Scientist: The target is an MbtH family NRPS accessory protein from Streptomyces.

Target sequence: MTDTPTDDQRMRVLINDEEQHAIVPEDFPAPAGWQESGFAGGVDACERWVEEHWPDIRPRSVREAIAAARTGTTGTI

Starting minibinder: QKHRIKARARKRGGYAYFNLLVVRKKTQEGVLANIAYDLNSKIKTLTVTVTIDGVTITIEIEVEDSDDDYLDLTIEYDNDNFVVFPSIAYYR

Computed backbone of the complex, before any changes:
Amino acid sequence: MTDTPTDDQRMRVLINDEEQHAIVPEDFPAPAGWQESGFAGGVDACERWVEEHWPDIRPRSVREAIAAARTGTTGTI
Amino acid sequence: QKHRIKARARKRGGYAYFNLLVVRKKTQEGVLANIAYDLNSKIKTLTVTVTIDGVTITIEIEVEDSDDDYLDLTIEYDNDNFVVFPSIAYYR
Repeated sequence: MTDTPTDDQRMRVLINDEEQHAIVPEDFPAPAGWQESGFAGGVDACERWVEEHWPDIRPRSVREAIAAARTGTTGTI
Repeated sequence: QKHRIKARARKRGGYAYFNLLVVRKKTQEGVLANIAYDLNSKIKTLTVTVTIDGVTITIEIEVEDSDDDYLDLTIEYDNDNFVVFPSIAYYR
């Protein structure tokens, strides 16, 4: 038995305050702290939308902390 | 009840990235787990544990590397208090 969504099932994209994205069934209630992005479609369409709109999967607070520290270098090798 | 989900994760820079939105059904509380899998790893079964308000779910993820662009994932959990939604995460 599989719970895998198919492209025939309508999904929607949710966004939280950290600009993280999630894909859920269109009729699934948004969890606390998540709101609609306004995009809905098949699972493949939602995945493409997320890739376009969330190119950096790091939470927003982490991105901002790294940017503040980065005033010089991120310190990666 | 045992649940099984097929998903995929995009390969990038020696890693494959994906996330799981884990929702506790009774409260509609959700937590996002972000995973980066090292493509050089010999480990093909991952265990992810998520706790919401002291209630814990263990999620097992089997990986299969048979595609140039994507890592194939089989996500399994046996827990009736949670629902899990995978999505492709792309790390830049």

Colleague: All structures and effects on binding discussed here are computed predictions, not measurements.

Scientist: The first mutant is R4I+F85N. Binder R4 makes a backbone hydrogen bond with target D3, and strand residue F85 lies against target V24, P25 and F28. What happens?

Colleague: It ranks lower. The binder shifts, and I4 has no lasting contact. N85 hydrogen-bonds to the target's I23 backbone but leaves P25. A small amide probably covers that nonpolar patch poorly, though either swap could be responsible.

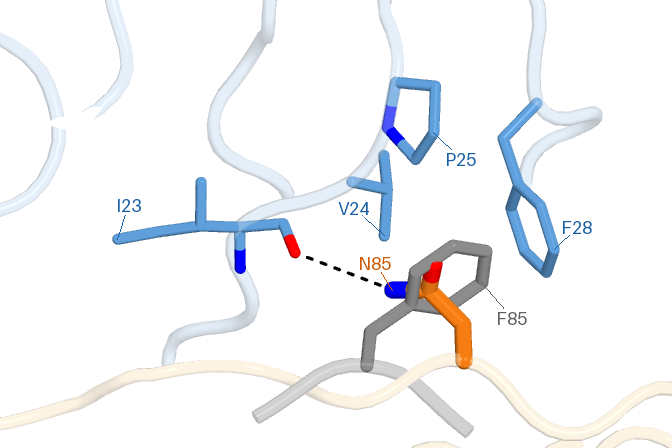
F85N beside target I23, V24, P25 and F28, with the old side chain gray, the new one orange and target residues blue. These views use one predicted model apiece and draw its polar contacts as dashes; the text follows the consensus of the predictions, so the two can differ.

Scientist: What about R4L+K6N+Y91W? Binder R4 and K6 bond through the backbone to target D3 and T4, and Y91 touches target I57 and R58.

Colleague: Predicted affinity is essentially unchanged, so we keep the starting design. All three contacts persist, plausibly because backbone bonds tolerate different side chains and tryptophan does tyrosine's job.

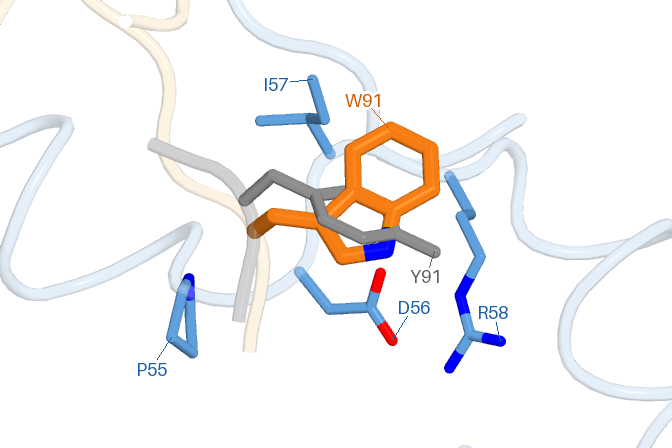
Y91W with target P55, D56, I57 and R58.

Scientist: And G30A+R92Q? The binder's G30, in a strand, grazes target P31 and W34, while its terminal R92 rests on target P55.

Colleague: That comes out ahead in the prediction and becomes the running best. A30 sits against P31, Q92 adds a backbone hydrogen bond with P55, and binder A89 reaches target W54. The methyl group may fill a small gap, but the swaps share the credit.

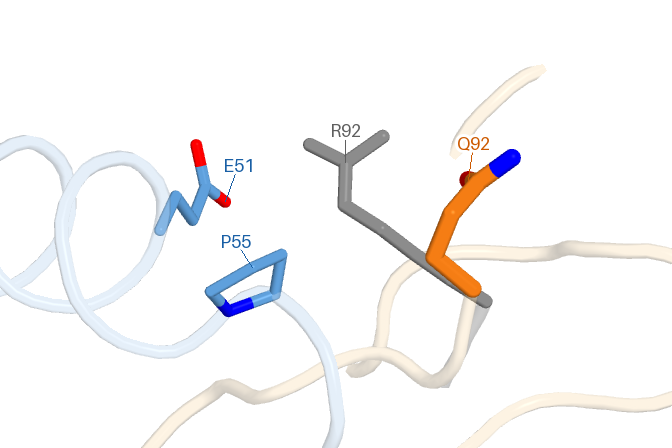
R92Q with target E51 and P55.

Scientist: Next is H3G+K6R+F85H. Binder H3 hydrogen-bonds to target D3, K6 to target T4, and F85 covers target V24, P25 and F28.

Colleague: It ranks far lower, with no reliable binding arrangement to inspect. Glycine may loosen the first strand, and histidine may be too polar for the patch under F85.

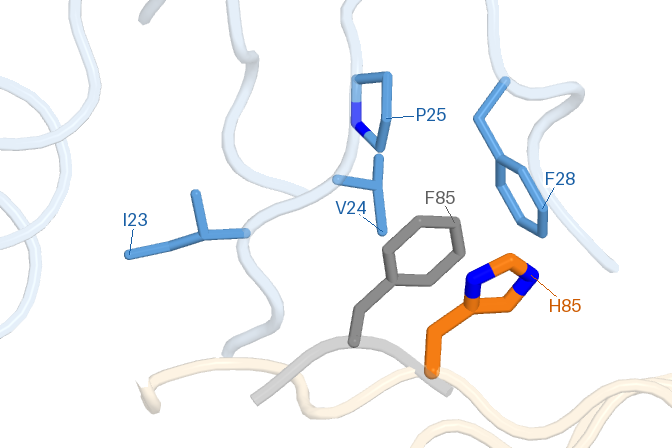
F85H with target I23, V24, P25 and F28.

Scientist: How does K2H+K6R+I88P fare? Binder K2 has no regular partner, K6 contacts target T4, and loop residue I88 touches target E47.

Colleague: Computed binding goes up, making this the running best. H2 stays free, R6 keeps the backbone bond to T4, and P88 still touches E47. The contacts don't explain the gain, though proline might stiffen the loop.

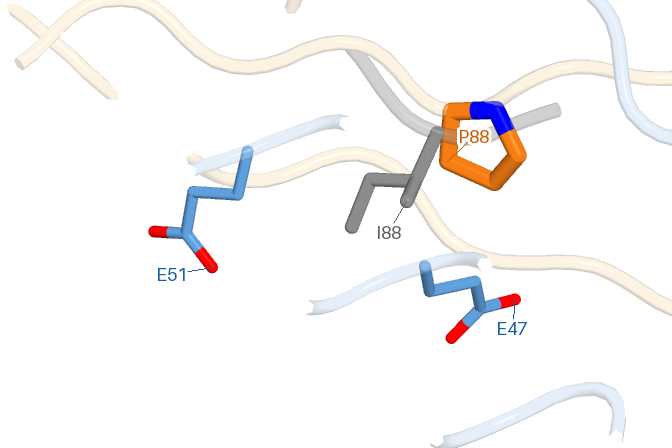
I88P with target E47 and E51.

Scientist: Take R10Y+S87Y+Y91G. Binder R10 forms a salt bridge with target E51, S87 hydrogen-bonds to target H21's backbone, and Y91 touches target I57.

Colleague: This is expected to reduce affinity. The salt bridge disappears, G91 leaves I57, and Y87 leans on target H21 and W54 in place of serine's bond. The new packing apparently cannot offset those losses.

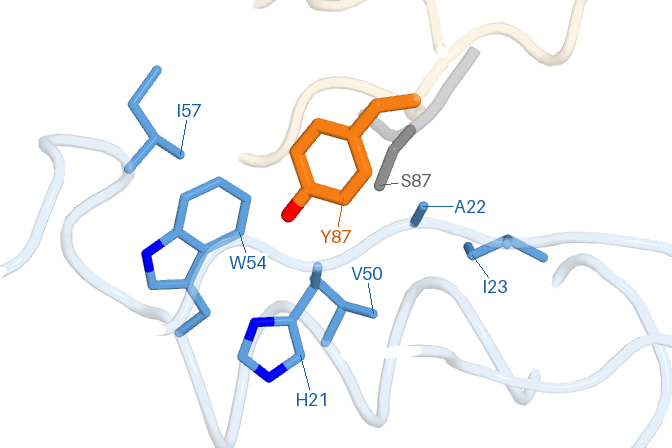
S87Y with target H21, A22, I23, V50, W54 and I57.

Scientist: What of I5R+S87Q? The binder's I5 touches target D3, and S87 has that bond to H21.

Colleague: It comes out behind in the prediction. R5 only brushes target T4. Q87 meets target A22 and I23 and bonds to I23's backbone, so new contacts alone don't guarantee a gain.

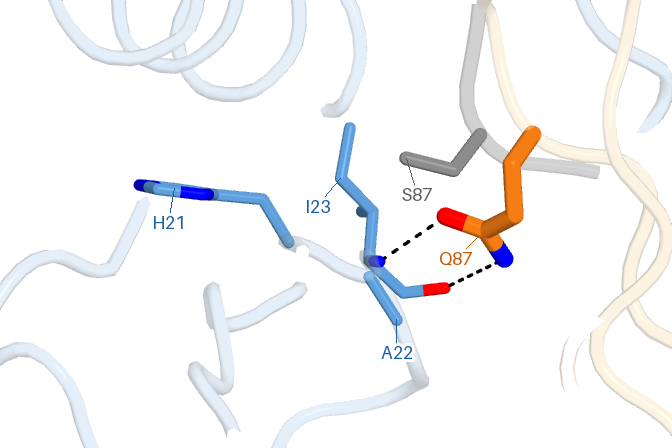
S87Q with target H21, A22 and I23.

Scientist: And R12K+S87Q? Binder R12, in the first strand, has no stable contact, and S87 starts from the same bond.

Colleague: Predicted affinity is lower. K12 stays free and Q87 settles as before, while binder R8, A89 and Q92 lose target E47, I57 and P55, respectively. Glutamine is common to both mutants, suggesting it is too long here.

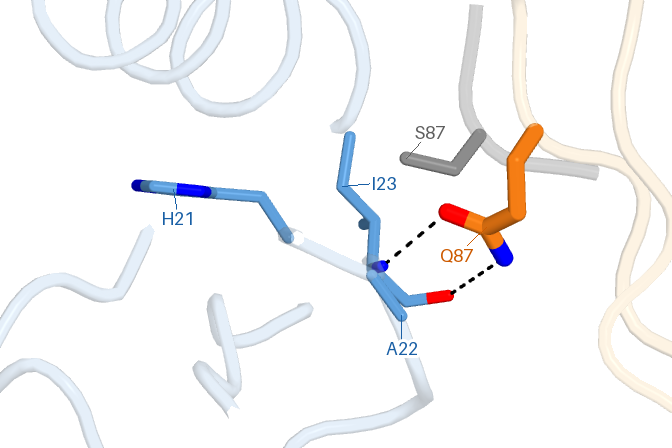
S87Q with target H21, A22 and I23.

Scientist: Now R6Y+F85Q+P88F. Binder R6 bonds to target T4, F85 covers the target's patch around F28, and P88 touches target E47.

Colleague: Computed binding falls sharply, and the binder docks differently. Y6 and Q85 hold no lasting contacts, and F88 lies on target I23. Every polar replacement for F85 so far ranks lower, though always alongside other swaps.

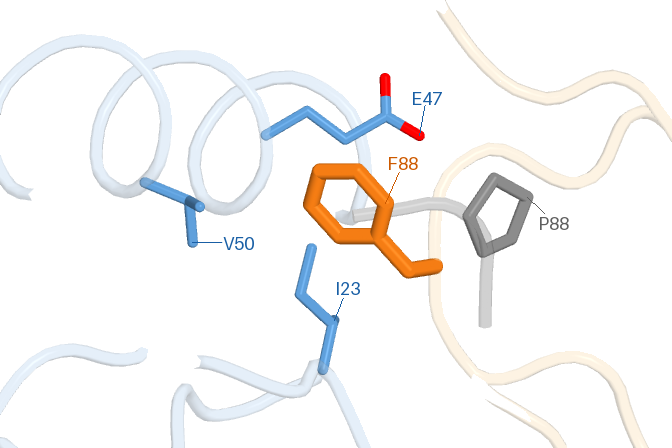
P88F with target I23, E47 and V50, the old binder overlaid on the new pose.

Scientist: What does I5R+N79D do? Binder I5 touches target D3, and loop residue N79 has no steady partner.

Colleague: It ranks higher and becomes the running best. R5 just skims D3 and D79 stays free. Binder S87 gains contact with target A22, while R6 loses its bond to T4. These changes offer no clear explanation, but I5R's presence here adds to the suspicion of S87Q.

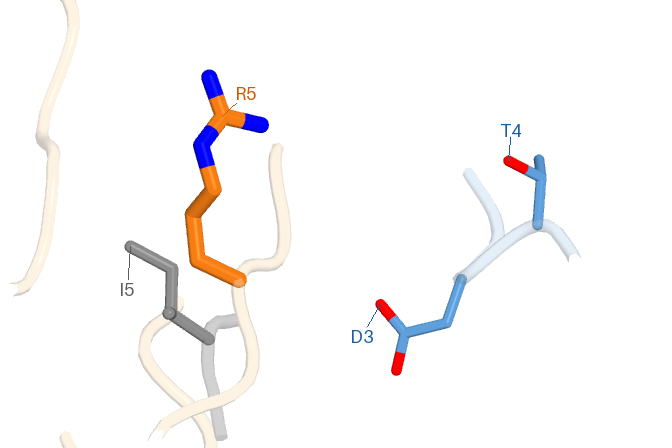
I5R with target D3 and T4.

Scientist: Consider R8L+V23A. The binder's R8 pairs with target E47, and its V23, in the second strand, meets target F28 and P31.

Colleague: Predicted affinity is much lower. L8 cannot form the salt bridge, A23 reaches only F28, and binder Y90 loses its hold on target E47 and V50. Losing both charge pairing and nonpolar bulk is the likely cost.

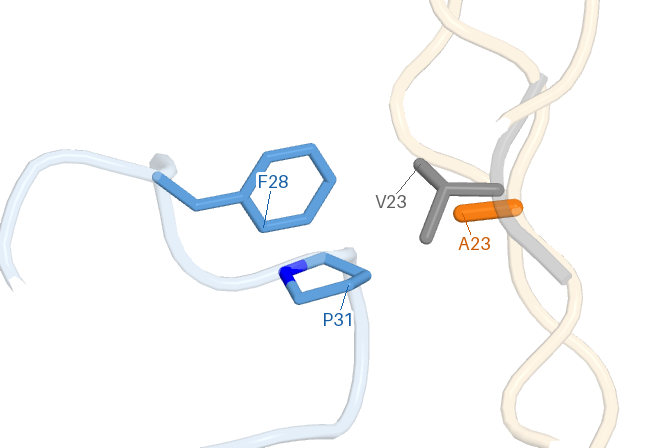
V23A with target F28 and P31.

Scientist: How about R6E+Q92E? Binder R6 now only grazes target D3, and Q92 rests on target P55 and D56.

Colleague: That falls far behind in the prediction. E6 and E92 make only glancing contacts, and binder Y90 loses its hydrogen bond to target E47's backbone. Added negative charge may be unwelcome near the target's aspartates.

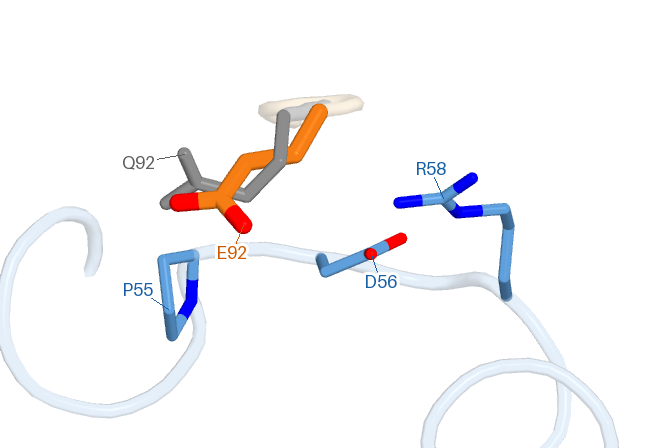
Q92E with target P55, D56 and R58.

Scientist: And R6N+Q92W, starting from those same contacts?

Colleague: It also ranks much lower. N6 touches target T4, W92 keeps P55 but not D56, and the Y90 bond goes again. Neither residue is acidic, so repulsion cannot explain both mutants. Losing arginine, glutamine or both may unsettle the fit.

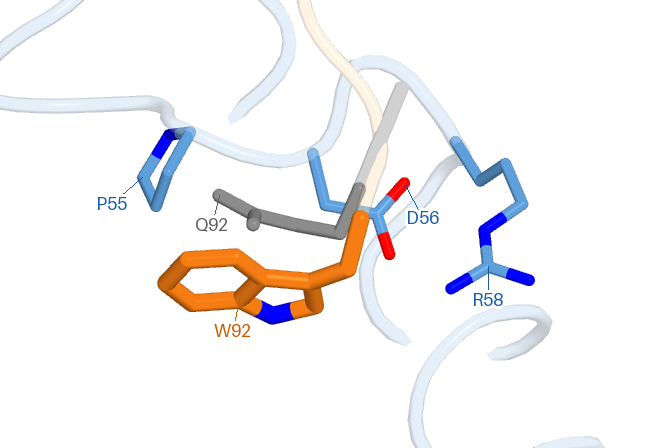
Q92W with target P55, D56 and R58.

Scientist: Then R6K+P88I, restoring the starting residues? Binder R6 grazes target D3, and P88 now nestles against target I23, E47 and V50.

Colleague: Computed binding drops steeply. K6 touches target T4, and I88 retains only E47. Despite some new contacts, binder S87 and Y90 lose their bonds to the target's backbone. Proline may position these neighbors, although the R6 swap could contribute.

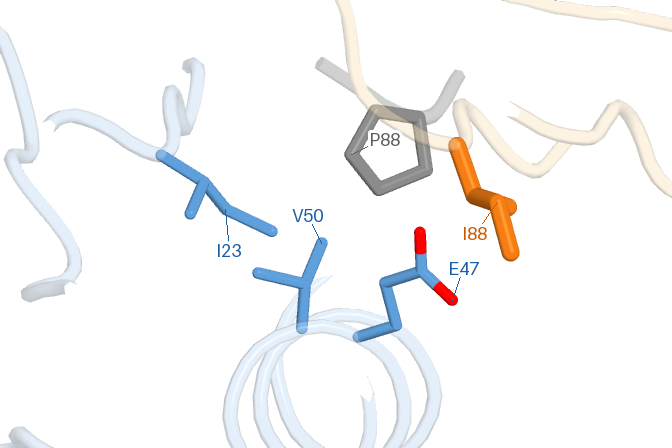
P88I with target I23, E47 and V50.

Scientist: Next, L32K+A89F+Y90S. Binder L32, in the third strand, lies on target Q20 and W34, and A89 on target I57. Y90 touches target V50, E51 and P55 and bonds to the backbone at E47 and I57.

Colleague: It ranks far lower, and no trustworthy pose emerges. Serine probably cannot replace tyrosine's broad contact, while lysine brings charge to a nonpolar spot and phenylalanine may crowd the loop.

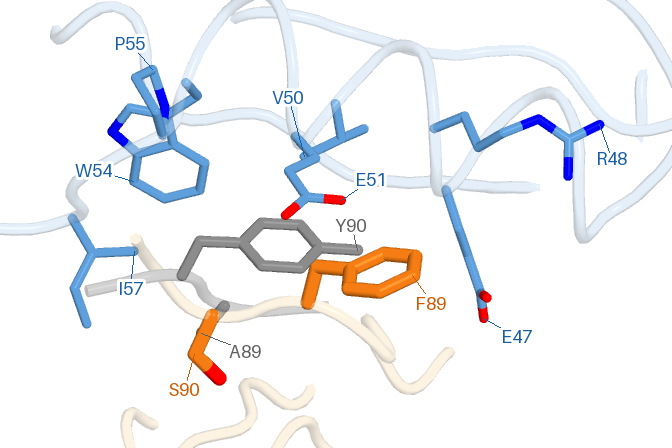
Y90S and A89F with target E47, R48, V50, E51, W54, P55 and I57, the mutant overlaid on the earlier design's pose.

Scientist: What about R4I+V23A? Binder R4 lightly touches target M1 and D3, and V23 sits against target F28 and P31.

Colleague: This is expected to reduce affinity greatly. I4 remains peripheral, A23 again loses P31, and binder Y90's bond to target E47 breaks. Both V23A mutants suggest that valine's bulk matters, though neither isolates it.

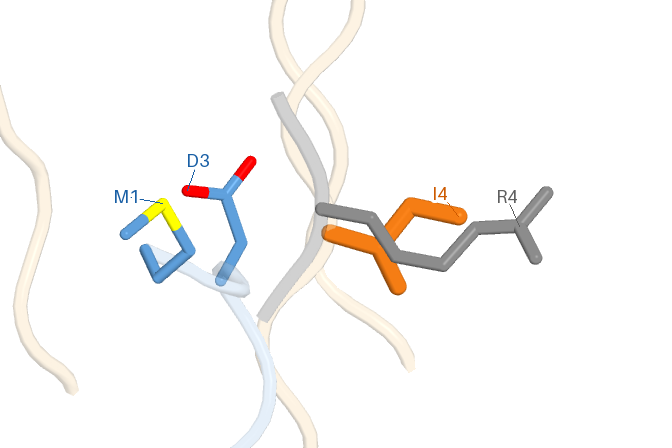
R4I with target M1 and D3.

Scientist: And R4L+S87Y? Binder R4 has those light contacts, while S87 touches target A22 and bonds to target I23's backbone.

Colleague: Predicted affinity is far lower. L4 gains backbone bonds with target M1 and D3, and Y87 lies on target M11 and I23 without serine's bond. Binder Y90 and Y91 both lose contacts, so the bulky ring may displace the loop that follows it.

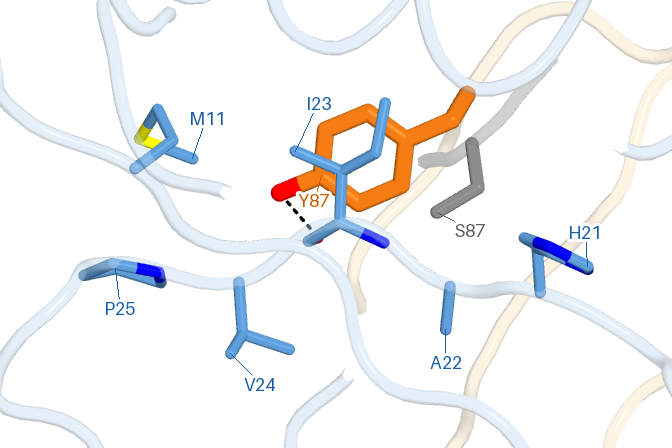
S87Y with target M11, H21, A22, I23, V24 and P25.

Scientist: How does L32Q+P88Y+Y90N do? Binder L32 touches target Q20 and W34, P88 meets target I23, E47 and V50, and Y90 spans target E47 to I57.

Colleague: It comes out far behind in the prediction. Q32 keeps its partners and adds hydrogen bonds, but Y88 and N90 make only faint contact, and binder Y91 and Q92 lose target I57 and P55. The loop's loosened grip probably dominates.

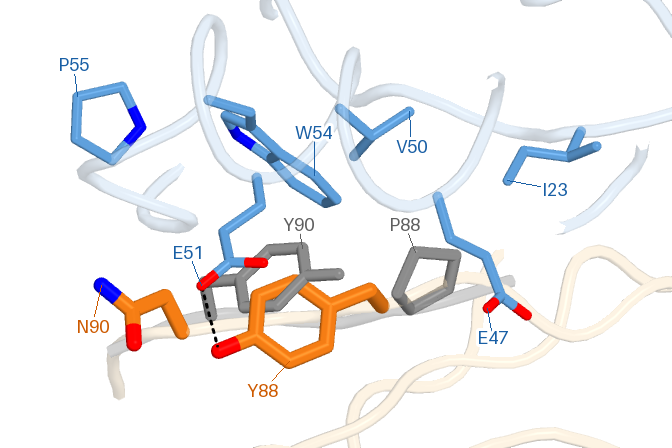
Y90N and P88Y with target I23, E47, V50, E51, W54 and P55.

Scientist: Which design is best overall?

Colleague: The one carrying K2H+I5R+K6R+G30A+N79D+I88P+R92Q. It ranks far higher than the start, with a confidently predicted interface.

Final design: QHHRRRARARKRGGYAYFNLLVVRKKTQEAVLANIAYDLNSKIKTLTVTVTIDGVTITIEIEVEDSDDDYLDLTIEYDDDNFVVFPSPAYYQ

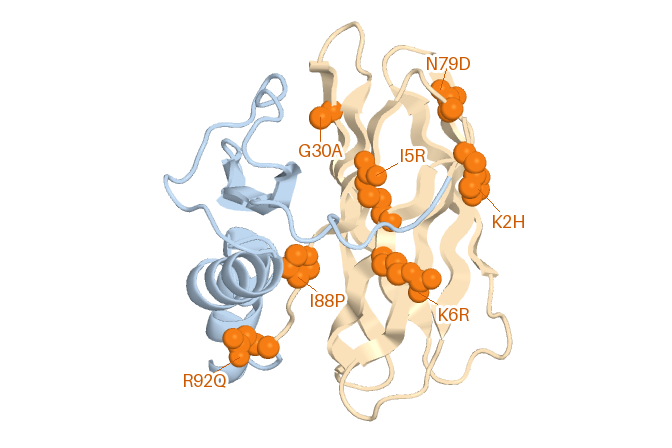
The final complex, with the target pale blue, the binder pale orange and side chains that differ from the start as orange spheres.

Scientist: So what does this target want from a binder?

Colleague: The predictions favor nonpolar strand residues: binder V23, A30, V83 and F85 over the target's V24 to P31 stretch, and L21 and L32 against target W34. Arginines at binder positions 8 and 10 pair with target E47 and E51. A small, hydrogen-bonding S87 and rigid P88 lead into A89, aromatic Y90 and Y91, and neutral Q92, together gripping the target's strand at I23, its helix at V50 and its loop around I57. Binder R6 also seems worth keeping, despite its faint contact.

Since the swaps come in groups, individual preferences remain inferences. The predictions argue against polar residues at binder position 85, bulk at 87, replacing P88 or the salt-bridging arginines, and shrinking V23 or Y90.